# Exploring nanobody mutations against a TerB family protein

Target, a tellurite resistance TerB family protein from Hyphomicrobiales: MSALQDGLIWTMVLASAADRDLSPAEVDTMRDLVEHLPVFRGFKADRLPTVTEACATALVADGGLDKVTAFIRKTVPKRFGETAYALACDLIASEGQVRDTEIGVLDLLAELFDIDSLTCAALETAARARYAKP

Starting nanobody: EVQLVESGGGLVQPGGSLRLSCAASGFTISSYFMAWFRQAPGKEREFVAESFLPLYAYYGASVVGRFTMSRDDSKNTVYLQMNSLRAEDTAVYYCAAEYLRDGDGEYDYWGQGTLVTVSS

Predicted starting complex, target first:
């Protein structure tokens, strides 16, 4: 169902574009994840620009964080909460520097999906390991 | 008084197209998830499409690629463009609205529906 996939993409956009600028590297990382992860099987990759632009548009509107959070809550079932968190971690780790706003988004996702602190730490650590630069 | 009024239904041949409209009154759609559902005789109501932004919508698997939802917040109206229609698209189509903050799939308002029949 494409609603789950769109919600997971919005999660990644929220995590990496809290200051509202997606870099070309972040777009490339998001595309790689969408093209290769099983949860995105069947997603048409040419939809990715439309889905990401919709999230960016929602974020700049009045109450934008609330609107984006409502969409993610509605489209991502709790059983995929850890998947959403892991994808957010991947986007954050791919840029190499963690900002305060990105930490706030991870806290928001943990609360939204009721993810315990040990699991959050594990997912963050795994993402940093995978995106470590030489 | 809150109302959602669907229009544009009718009889169409397979492969044809129809455009449905849903005009809202008594509330402003800009703060709502607006959705289309359909129900064929003897079947459960099926999700068709939903949008909360003017240029963005998402779709049920059975209609993706064939149907396009749009909304015009300035006219307080949503639309469903249905292309490449098939016999299995025959149903009553309903417009629904859910307050944006809730996001729980519990729609606050429903229209009475408009009948779409796809047959030769």
């Amino acid at each position: 169902m494409s609603a789950l996939q769109d919600g997971l993409i919005w999660t990644m956009v929220l995590a990496s574009a809290a200051d509202r600028d997606l870099s070309p590297a972040e777009v490339d990382t998001m595309r790689d994840l969408v093209e290769h992860l099983p949860v995105f099987r069947g997603f048409k990759a040419d939809r990715l620009p439309t889905v990401t632009e919709a999230c960016a548009t929602a974020l700049v509107a009045d109450g934008g964080l609330d609107k984006v959070t409502a969409f993610i809550r509605k489209t991502v079932p709790k059983r995929f909460g850890e998947t959403a968190y892991a994808l957010a971690c991947d986007l954050i780790a791919s840029e190499g520097q963690v900002r305060d706003t990105e930490i706030g988004v991870l806290d928001l996702l943990a609360e939204l999906f009721d993810i315990d602190s040990l699991t959050c730490a594990a997912l963050e650590t795994a993402a940093r390991a995978r995106y470590a630069k030489p | 008084e809150v109302q959602l009024v669907e229009s544009g239904g009718g009889l169409v041949q397979p492969g044809g197209s129809l455009r449905l409209s849903c005009a809202a009154s008594g509330f402003t759609i800009s703060s709502y998830f607006m959705a289309w559902f359909r129900q064929a005789p003897g079947k459960e109501r099926e999700f068709v499409a939903e949008s909360f932004l003017p240029l963005y919508a998402y779709y049920g698997a059975s209609v993706v690629g064939r149907f396009t939802m749009s909304r015009d917040d300035s006219k307080n109206t949503v639309y469903l463009q249905m292309n490449s229609l098939r016999a299995e698209d025959t149903a009553v189509y309903y417009c629904a609205a859910e307050y944006l903050r809730d996001g729980d799939g519990e729609y606050d308002y429903w229209g009475q529906g408009t009948l779409v029949t796809v047959s030769s």

The site is helical. It offers nonpolar surface at the target's Trp10, Ala54, Ala58, Ala70 and Phe71, and charges at Asp6, Arg47, Asp66, Lys67, Arg73 and Lys74. Numbering is sequential along each chain, not by an antibody scheme.

All structures and binding outcomes here are computed, and none is measured. Each design mutates the reference, the best nanobody so far, and is compared with it. Only beneficial designs are carried forward.

## Leucine in place of Phe52, isoleucine in place of Leu100

In CDR2, Phe52 rests on the target's Trp10 and Phe71; in CDR3, Leu100 meets its Lys67. What comes of reshaping both?

Prediction: The pair is predicted to be beneficial and becomes the reference. Leu52 lies against Lys67, Ile100 spans Asp66, Lys67 and Ala70, and the binder's Leu53 picks up Trp10. The fit probably improves, though neither mutation can be credited alone.

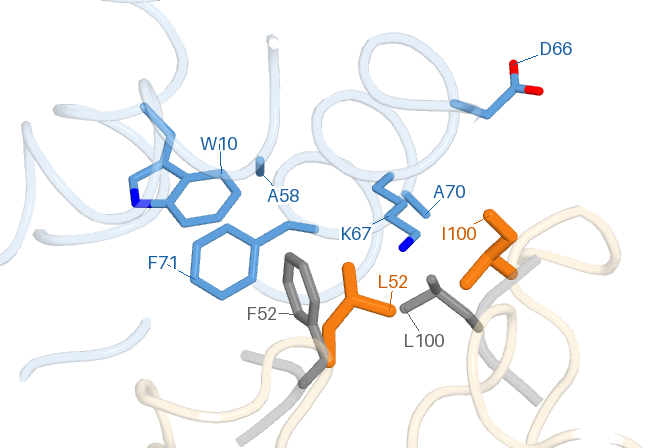
Leu52 and Ile100 (orange) replace phenylalanine and leucine (gray) near target residues Trp10, Asp66, Lys67, Ala70 and Phe71 (blue). In every panel, a dashed line is a polar contact in that particular model; only those that persist from model to model count as bonds in the text.

## Threonine in place of Ile100

Ile100 covers the target's Asp66, Lys67 and Ala70. How does a smaller, polar side chain fare?

Prediction: Threonine is predicted to be deleterious. It only grazes those residues, suggesting that nonpolar reach matters here.

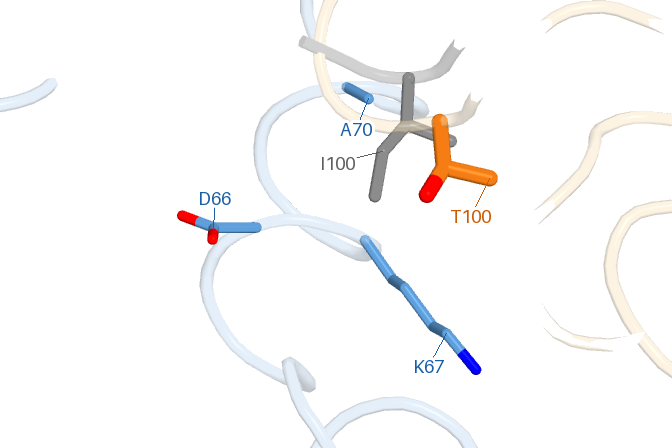
Threonine in place of Ile100, by target Asp66, Lys67 and Ala70.

## Phenylalanine in place of Leu53

Leu53, in CDR2, touches the target's Trp10 and Ala58. What does an aromatic ring do?

Prediction: The effect is predicted to be neutral. Phe53 keeps both contacts and adds Lys67 and Val68, so touching more is apparently not enough.

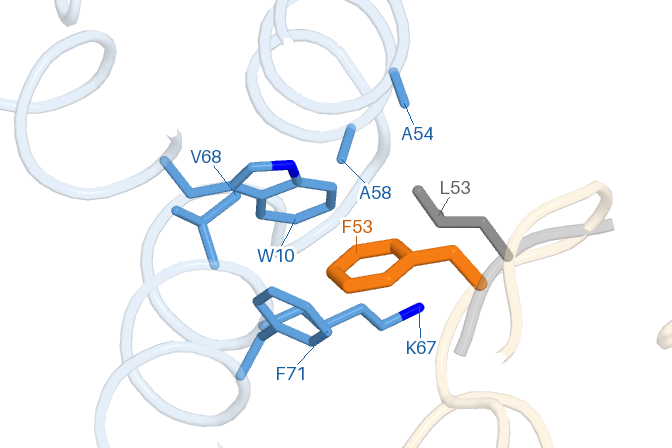
Phenylalanine in place of Leu53, by target Trp10, Ala58, Lys67 and Val68.

## Glycine in place of Ser30, histidine in place of Glu50

Ser30, in CDR1, makes a backbone hydrogen bond to the target's Lys67, and Glu50, in CDR2, forms a salt bridge with its Lys74. What if both change?

Prediction: This design is predicted to be strongly deleterious. Gly30 scarcely meets Lys67, and His50 touches Lys74 without pairing charges. Either loss could be responsible.

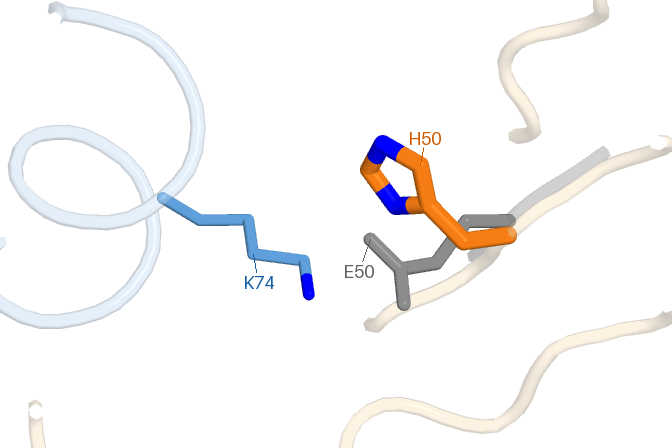
Histidine in place of Glu50, by target Lys74.

## Serine in place of Leu53, leucine in place of Ile100

Leu53 contacts the target's Trp10 and Ala58, and Ile100 its Asp66, Lys67 and Ala70. How does this combination compare?

Prediction: Together they are predicted to be deleterious. Ser53 makes no lasting contact, and Leu100 loses Asp66. Reduced packing at either position may explain it.

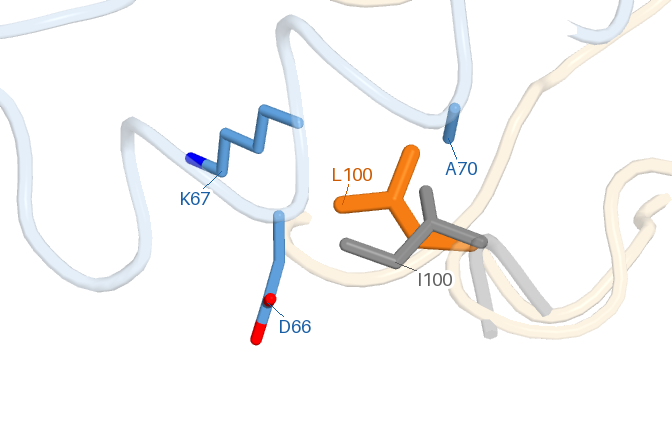
Leucine in place of Ile100, by target Asp66, Lys67 and Ala70.

## Tyrosine in place of Phe33

Phe33, in CDR1, sits against the target's Ala70, Phe71 and Lys74. What does an added hydroxyl do?

Prediction: It is predicted to be strongly deleterious. No reliable binding arrangement emerges, so contacts cannot explain why.

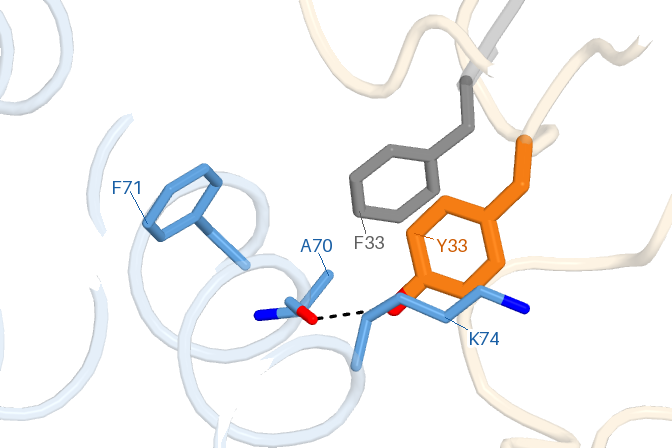
Tyrosine in place of Phe33, by target Ala70, Phe71 and Lys74.

## Isoleucine in place of Gly103

Gly103, in CDR3, just brushes the target's Arg73. What follows from giving it a side chain?

Prediction: The mutation is predicted to be beneficial and joins the reference. Ile103 leans on Arg73 and Lys74, while the binder's Tyr58 leaves Thr75. The long carbon stems of arginine and lysine can suit a nonpolar neighbor, though that explanation is tentative.

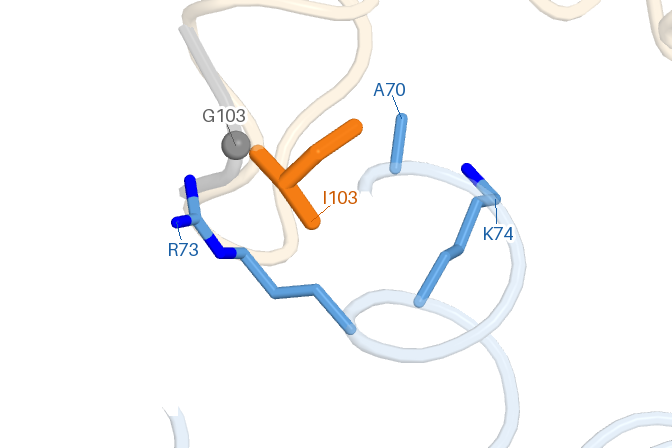
Isoleucine in place of Gly103, by target Ala70, Arg73 and Lys74.

## Isoleucine in place of Leu53

Leu53 lies on the target's Trp10 and Ala58. What happens when its branch moves nearer the backbone?

Prediction: Isoleucine is predicted to be beneficial, giving a new reference. It trades Trp10 for Ala54 and keeps Ala58, while the binder's Leu52 gains Phe71. Its shape probably suits the small alanines and lets the loop settle.

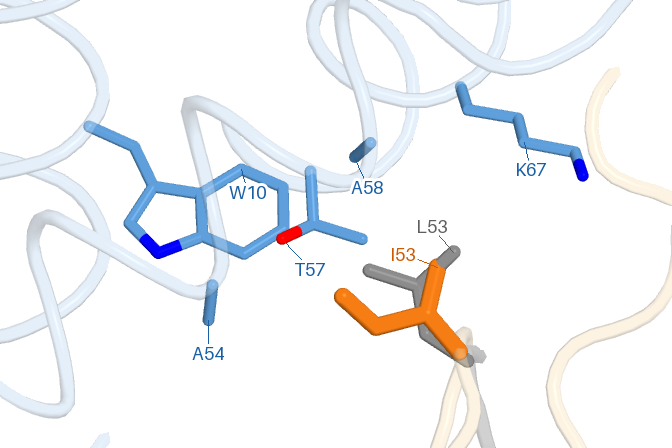
Isoleucine in place of Leu53, by target Trp10, Ala54 and Ala58.

## Lysine in place of Arg101

Arg101, in CDR3, forms a salt bridge with the target's Asp66. How does another positive residue compare?

Prediction: The exchange is predicted to be neutral. Lys101 keeps the bridge and rests against Asp66, apparently serving equally well.

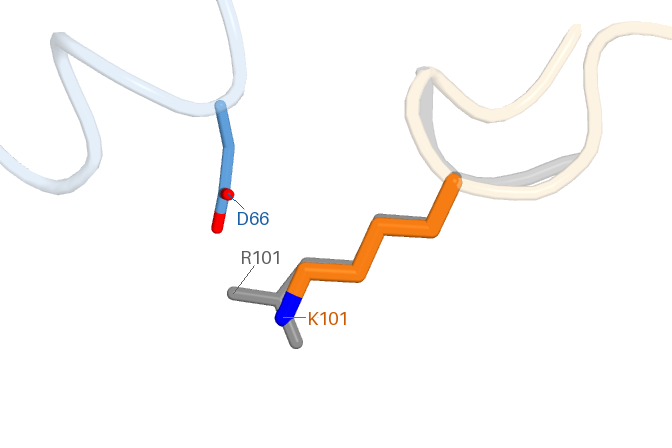
Lysine in place of Arg101, by target Asp66.

## Glycine in place of Leu55, asparagine in place of Asp102

Neither Leu55 in CDR2 nor Asp102 in CDR3 holds a persistent target contact. What does replacing them do?

Prediction: The result is predicted to be neutral. Both new residues also stay clear of the target. The binder's Ile103 loses Arg73 and Lys74, at no evident cost.

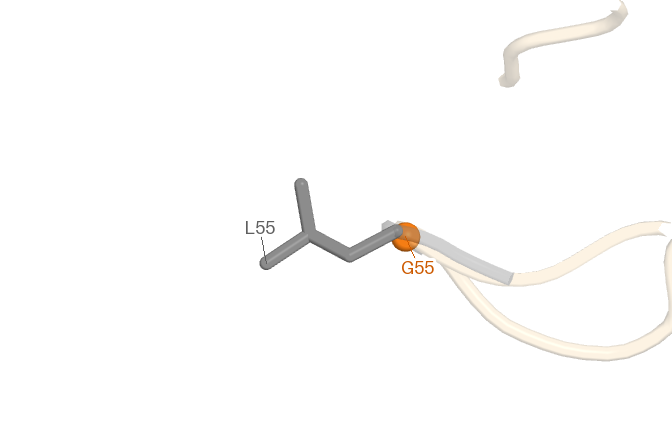
Glycine in place of Leu55, with no target residue close enough to draw.

## Tyrosine in place of Phe33, with Ile53 and Ile103 present

Phe33 still contacts the target's Ala70, Phe71 and Lys74. How does tyrosine fare in the updated reference?

Prediction: Again it is predicted to be strongly deleterious. Tyr33 keeps Ala70 and Lys74 but misses Phe71, and the binder's Ile53 leaves Ala54. The hydroxyl may crowd a snug, largely nonpolar spot.

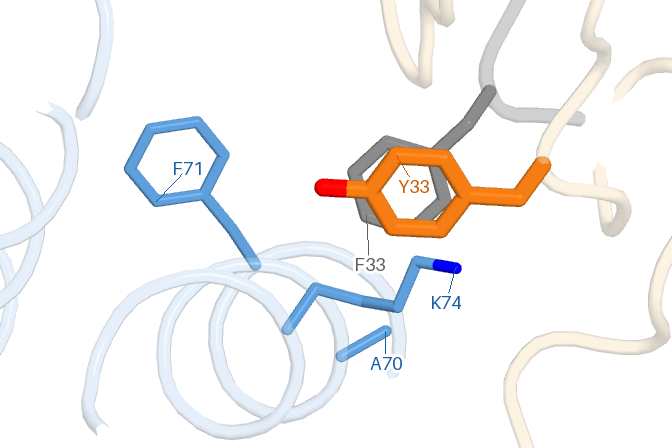
Tyrosine in place of Phe33, by target Ala70, Phe71 and Lys74.

## Histidine in place of Phe33

What does a smaller, polar ring do where Phe33 meets the target's Ala70, Phe71 and Lys74?

Prediction: Histidine is predicted to be strongly deleterious. The complex is too uncertain to read contacts from, but polarity may be unwelcome here.

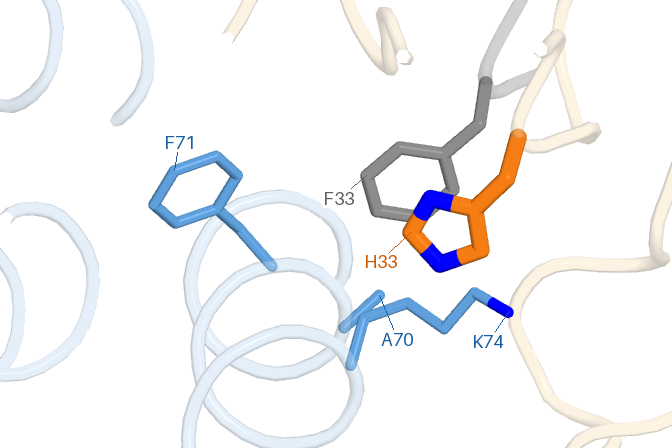
Histidine in place of Phe33, by target Ala70, Phe71 and Lys74.

## Phenylalanine in place of Ile100

Ile100 rests on the target's Asp66, Lys67 and Ala70. How does a larger nonpolar residue compare?

Prediction: The ring is predicted to be deleterious. It touches the same residues, but the binder's Leu52 loses Phe71, so the bulk may disturb neighboring packing.

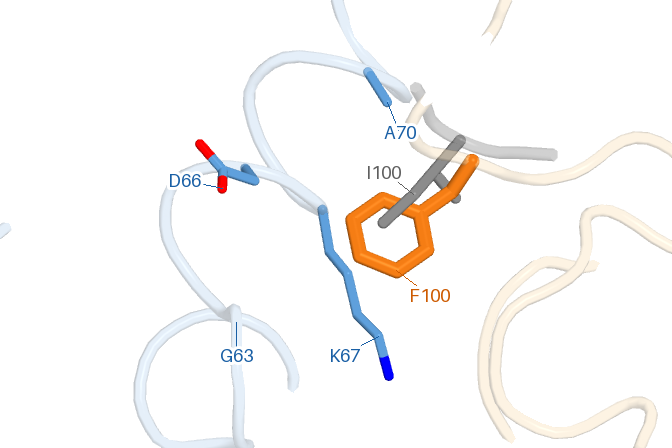
Phenylalanine in place of Ile100, by target Asp66, Lys67 and Ala70.

## Tryptophan in place of Phe33

What does a double ring make of Phe33's place against the target's Ala70, Phe71 and Lys74?

Prediction: This mutation is predicted to be strongly deleterious. Trp33 holds Phe71 and Lys74 but loses Ala70, and the binder's Tyr56 slips off Trp10. The position seems particular about both size and polarity.

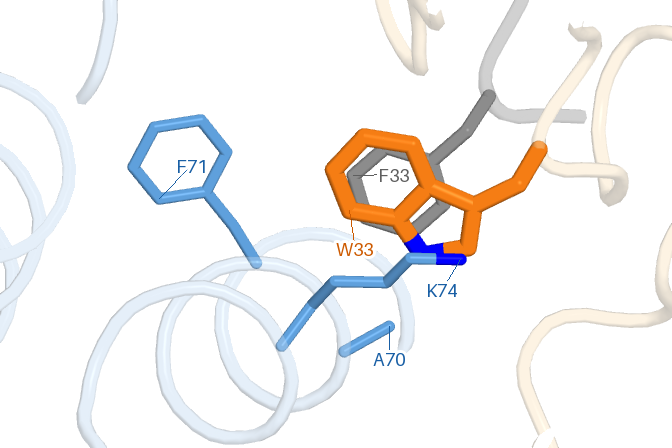
Tryptophan in place of Phe33, by target Ala70, Phe71 and Lys74.

## Leucine in place of Arg101

Arg101 pairs with the target's Asp66. What happens without the positive charge?

Prediction: Removing it is predicted to be neutral. Leu101 simply lies against Asp66, so the salt bridge appears dispensable.

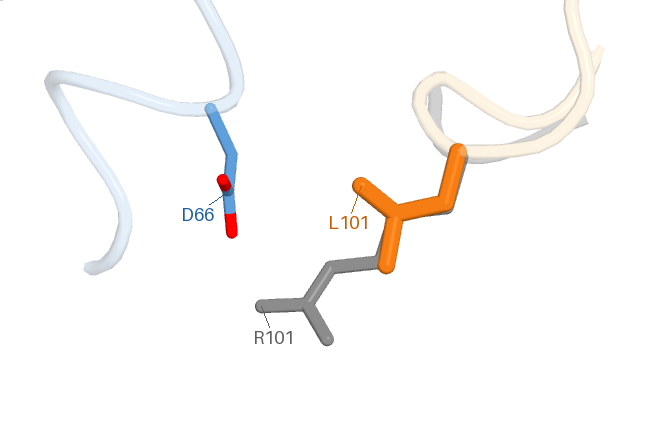
Leucine in place of Arg101, by target Asp66.

## Tyrosine in place of Ser30, phenylalanine in place of Leu52

Ser30 hydrogen-bonds through its backbone to the target's Lys67, and Leu52 touches Lys67 and Phe71. What do rings at both positions bring?

Prediction: The combination is predicted to be strongly deleterious. Yet the old contacts persist, Tyr30 adds a hydrogen bond to the backbone of the target's Asp62, and Phe52 adds Trp10. The contacts do not explain the outcome or single out either mutation.

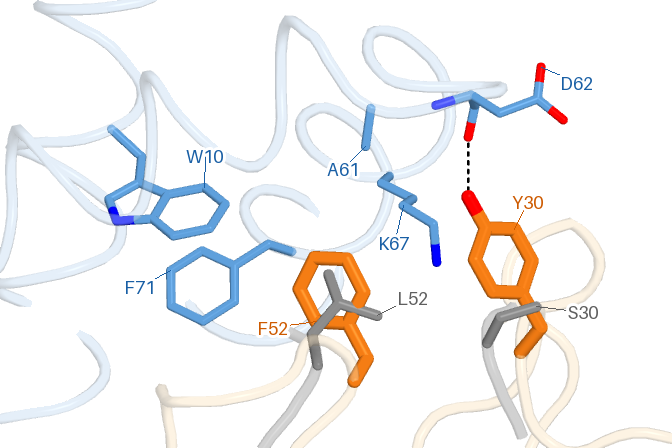
Tyrosine in place of Ser30 and phenylalanine in place of Leu52, by target Trp10, Asp62, Lys67 and Phe71.

## Lysine in place of Tyr56

Tyr56, in CDR2, hydrogen-bonds to the target's Asp6 and nestles against Trp10, Ala54 and Phe71. How does a positive charge fare?

Prediction: Lysine is predicted to be strongly deleterious. It forms a salt bridge with Asp6, but gives up the ring's packing and approaches the target's positive Arg47. Those costs probably outweigh the bridge.

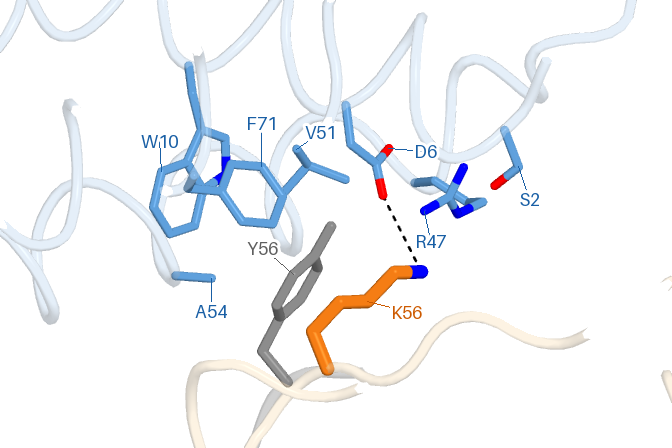
Lysine in place of Tyr56, by target Asp6, Trp10, Arg47, Ala54 and Phe71.

## Leucine in place of Arg101, glycine in place of Ile103

Arg101 bridges to the target's Asp66, and Ile103 leans on its Arg73 and Lys74. What if both are replaced?

Prediction: The pair is predicted to be neutral. Leu101 touches Asp66, and Gly103 hardly reaches Arg73. Since Leu101 alone is also neutral, Ile103's earlier benefit may be modest or depend on its surroundings.

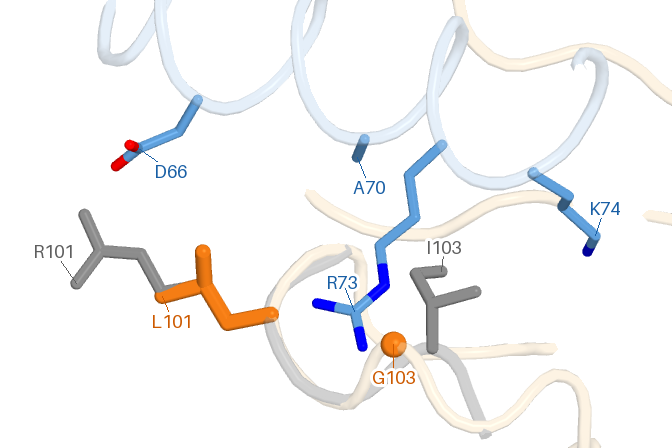
Leucine in place of Arg101 and glycine in place of Ile103, by target Asp66, Arg73 and Lys74.

## What the target wants from a binder

The best design carries Leu52, Ile53, Ile100 and Ile103. Its modelled interface is confident, and it is predicted to be a large improvement on the start.

Final nanobody: EVQLVESGGGLVQPGGSLRLSCAASGFTISSYFMAWFRQAPGKEREFVAESLIPLYAYYGASVVGRFTMSRDDSKNTVYLQMNSLRAEDTAVYYCAAEYIRDIDGEYDYWGQGTLVTVSS

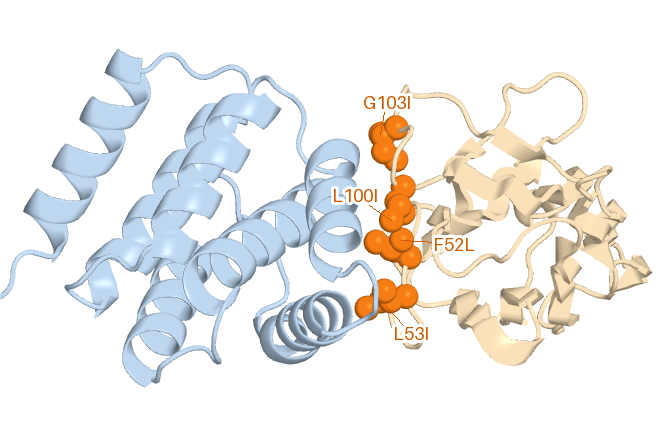
The final complex, with the target pale blue, the binder pale orange and side chains that differ from the start as orange spheres.

The predictions favor an aromatic core around the target's Phe71. Binder position 33 wants phenylalanine, and position 56 is well served by tyrosine, which combines nonpolar packing with a hydrogen bond to the target's Asp6. Beside these, they favor branched nonpolar residues: isoleucine at 53 and 100 and, less certainly, leucine at 52 and isoleucine at 103.

The binder's Glu50, Glu98 and Tyr107 engage the target's Lys74, its Ser30 holds Lys67, and its Tyr58 covers Ala3, Phe71 and Thr75. These look worth keeping, although none is tested alone. Binder positions 55, 101 and 102 appear tolerant.

The predictions discourage tyrosine, histidine or tryptophan at 33, lysine at 56, and threonine or phenylalanine at 100. Against this target, fit seems to matter more than added contacts or salt bridges.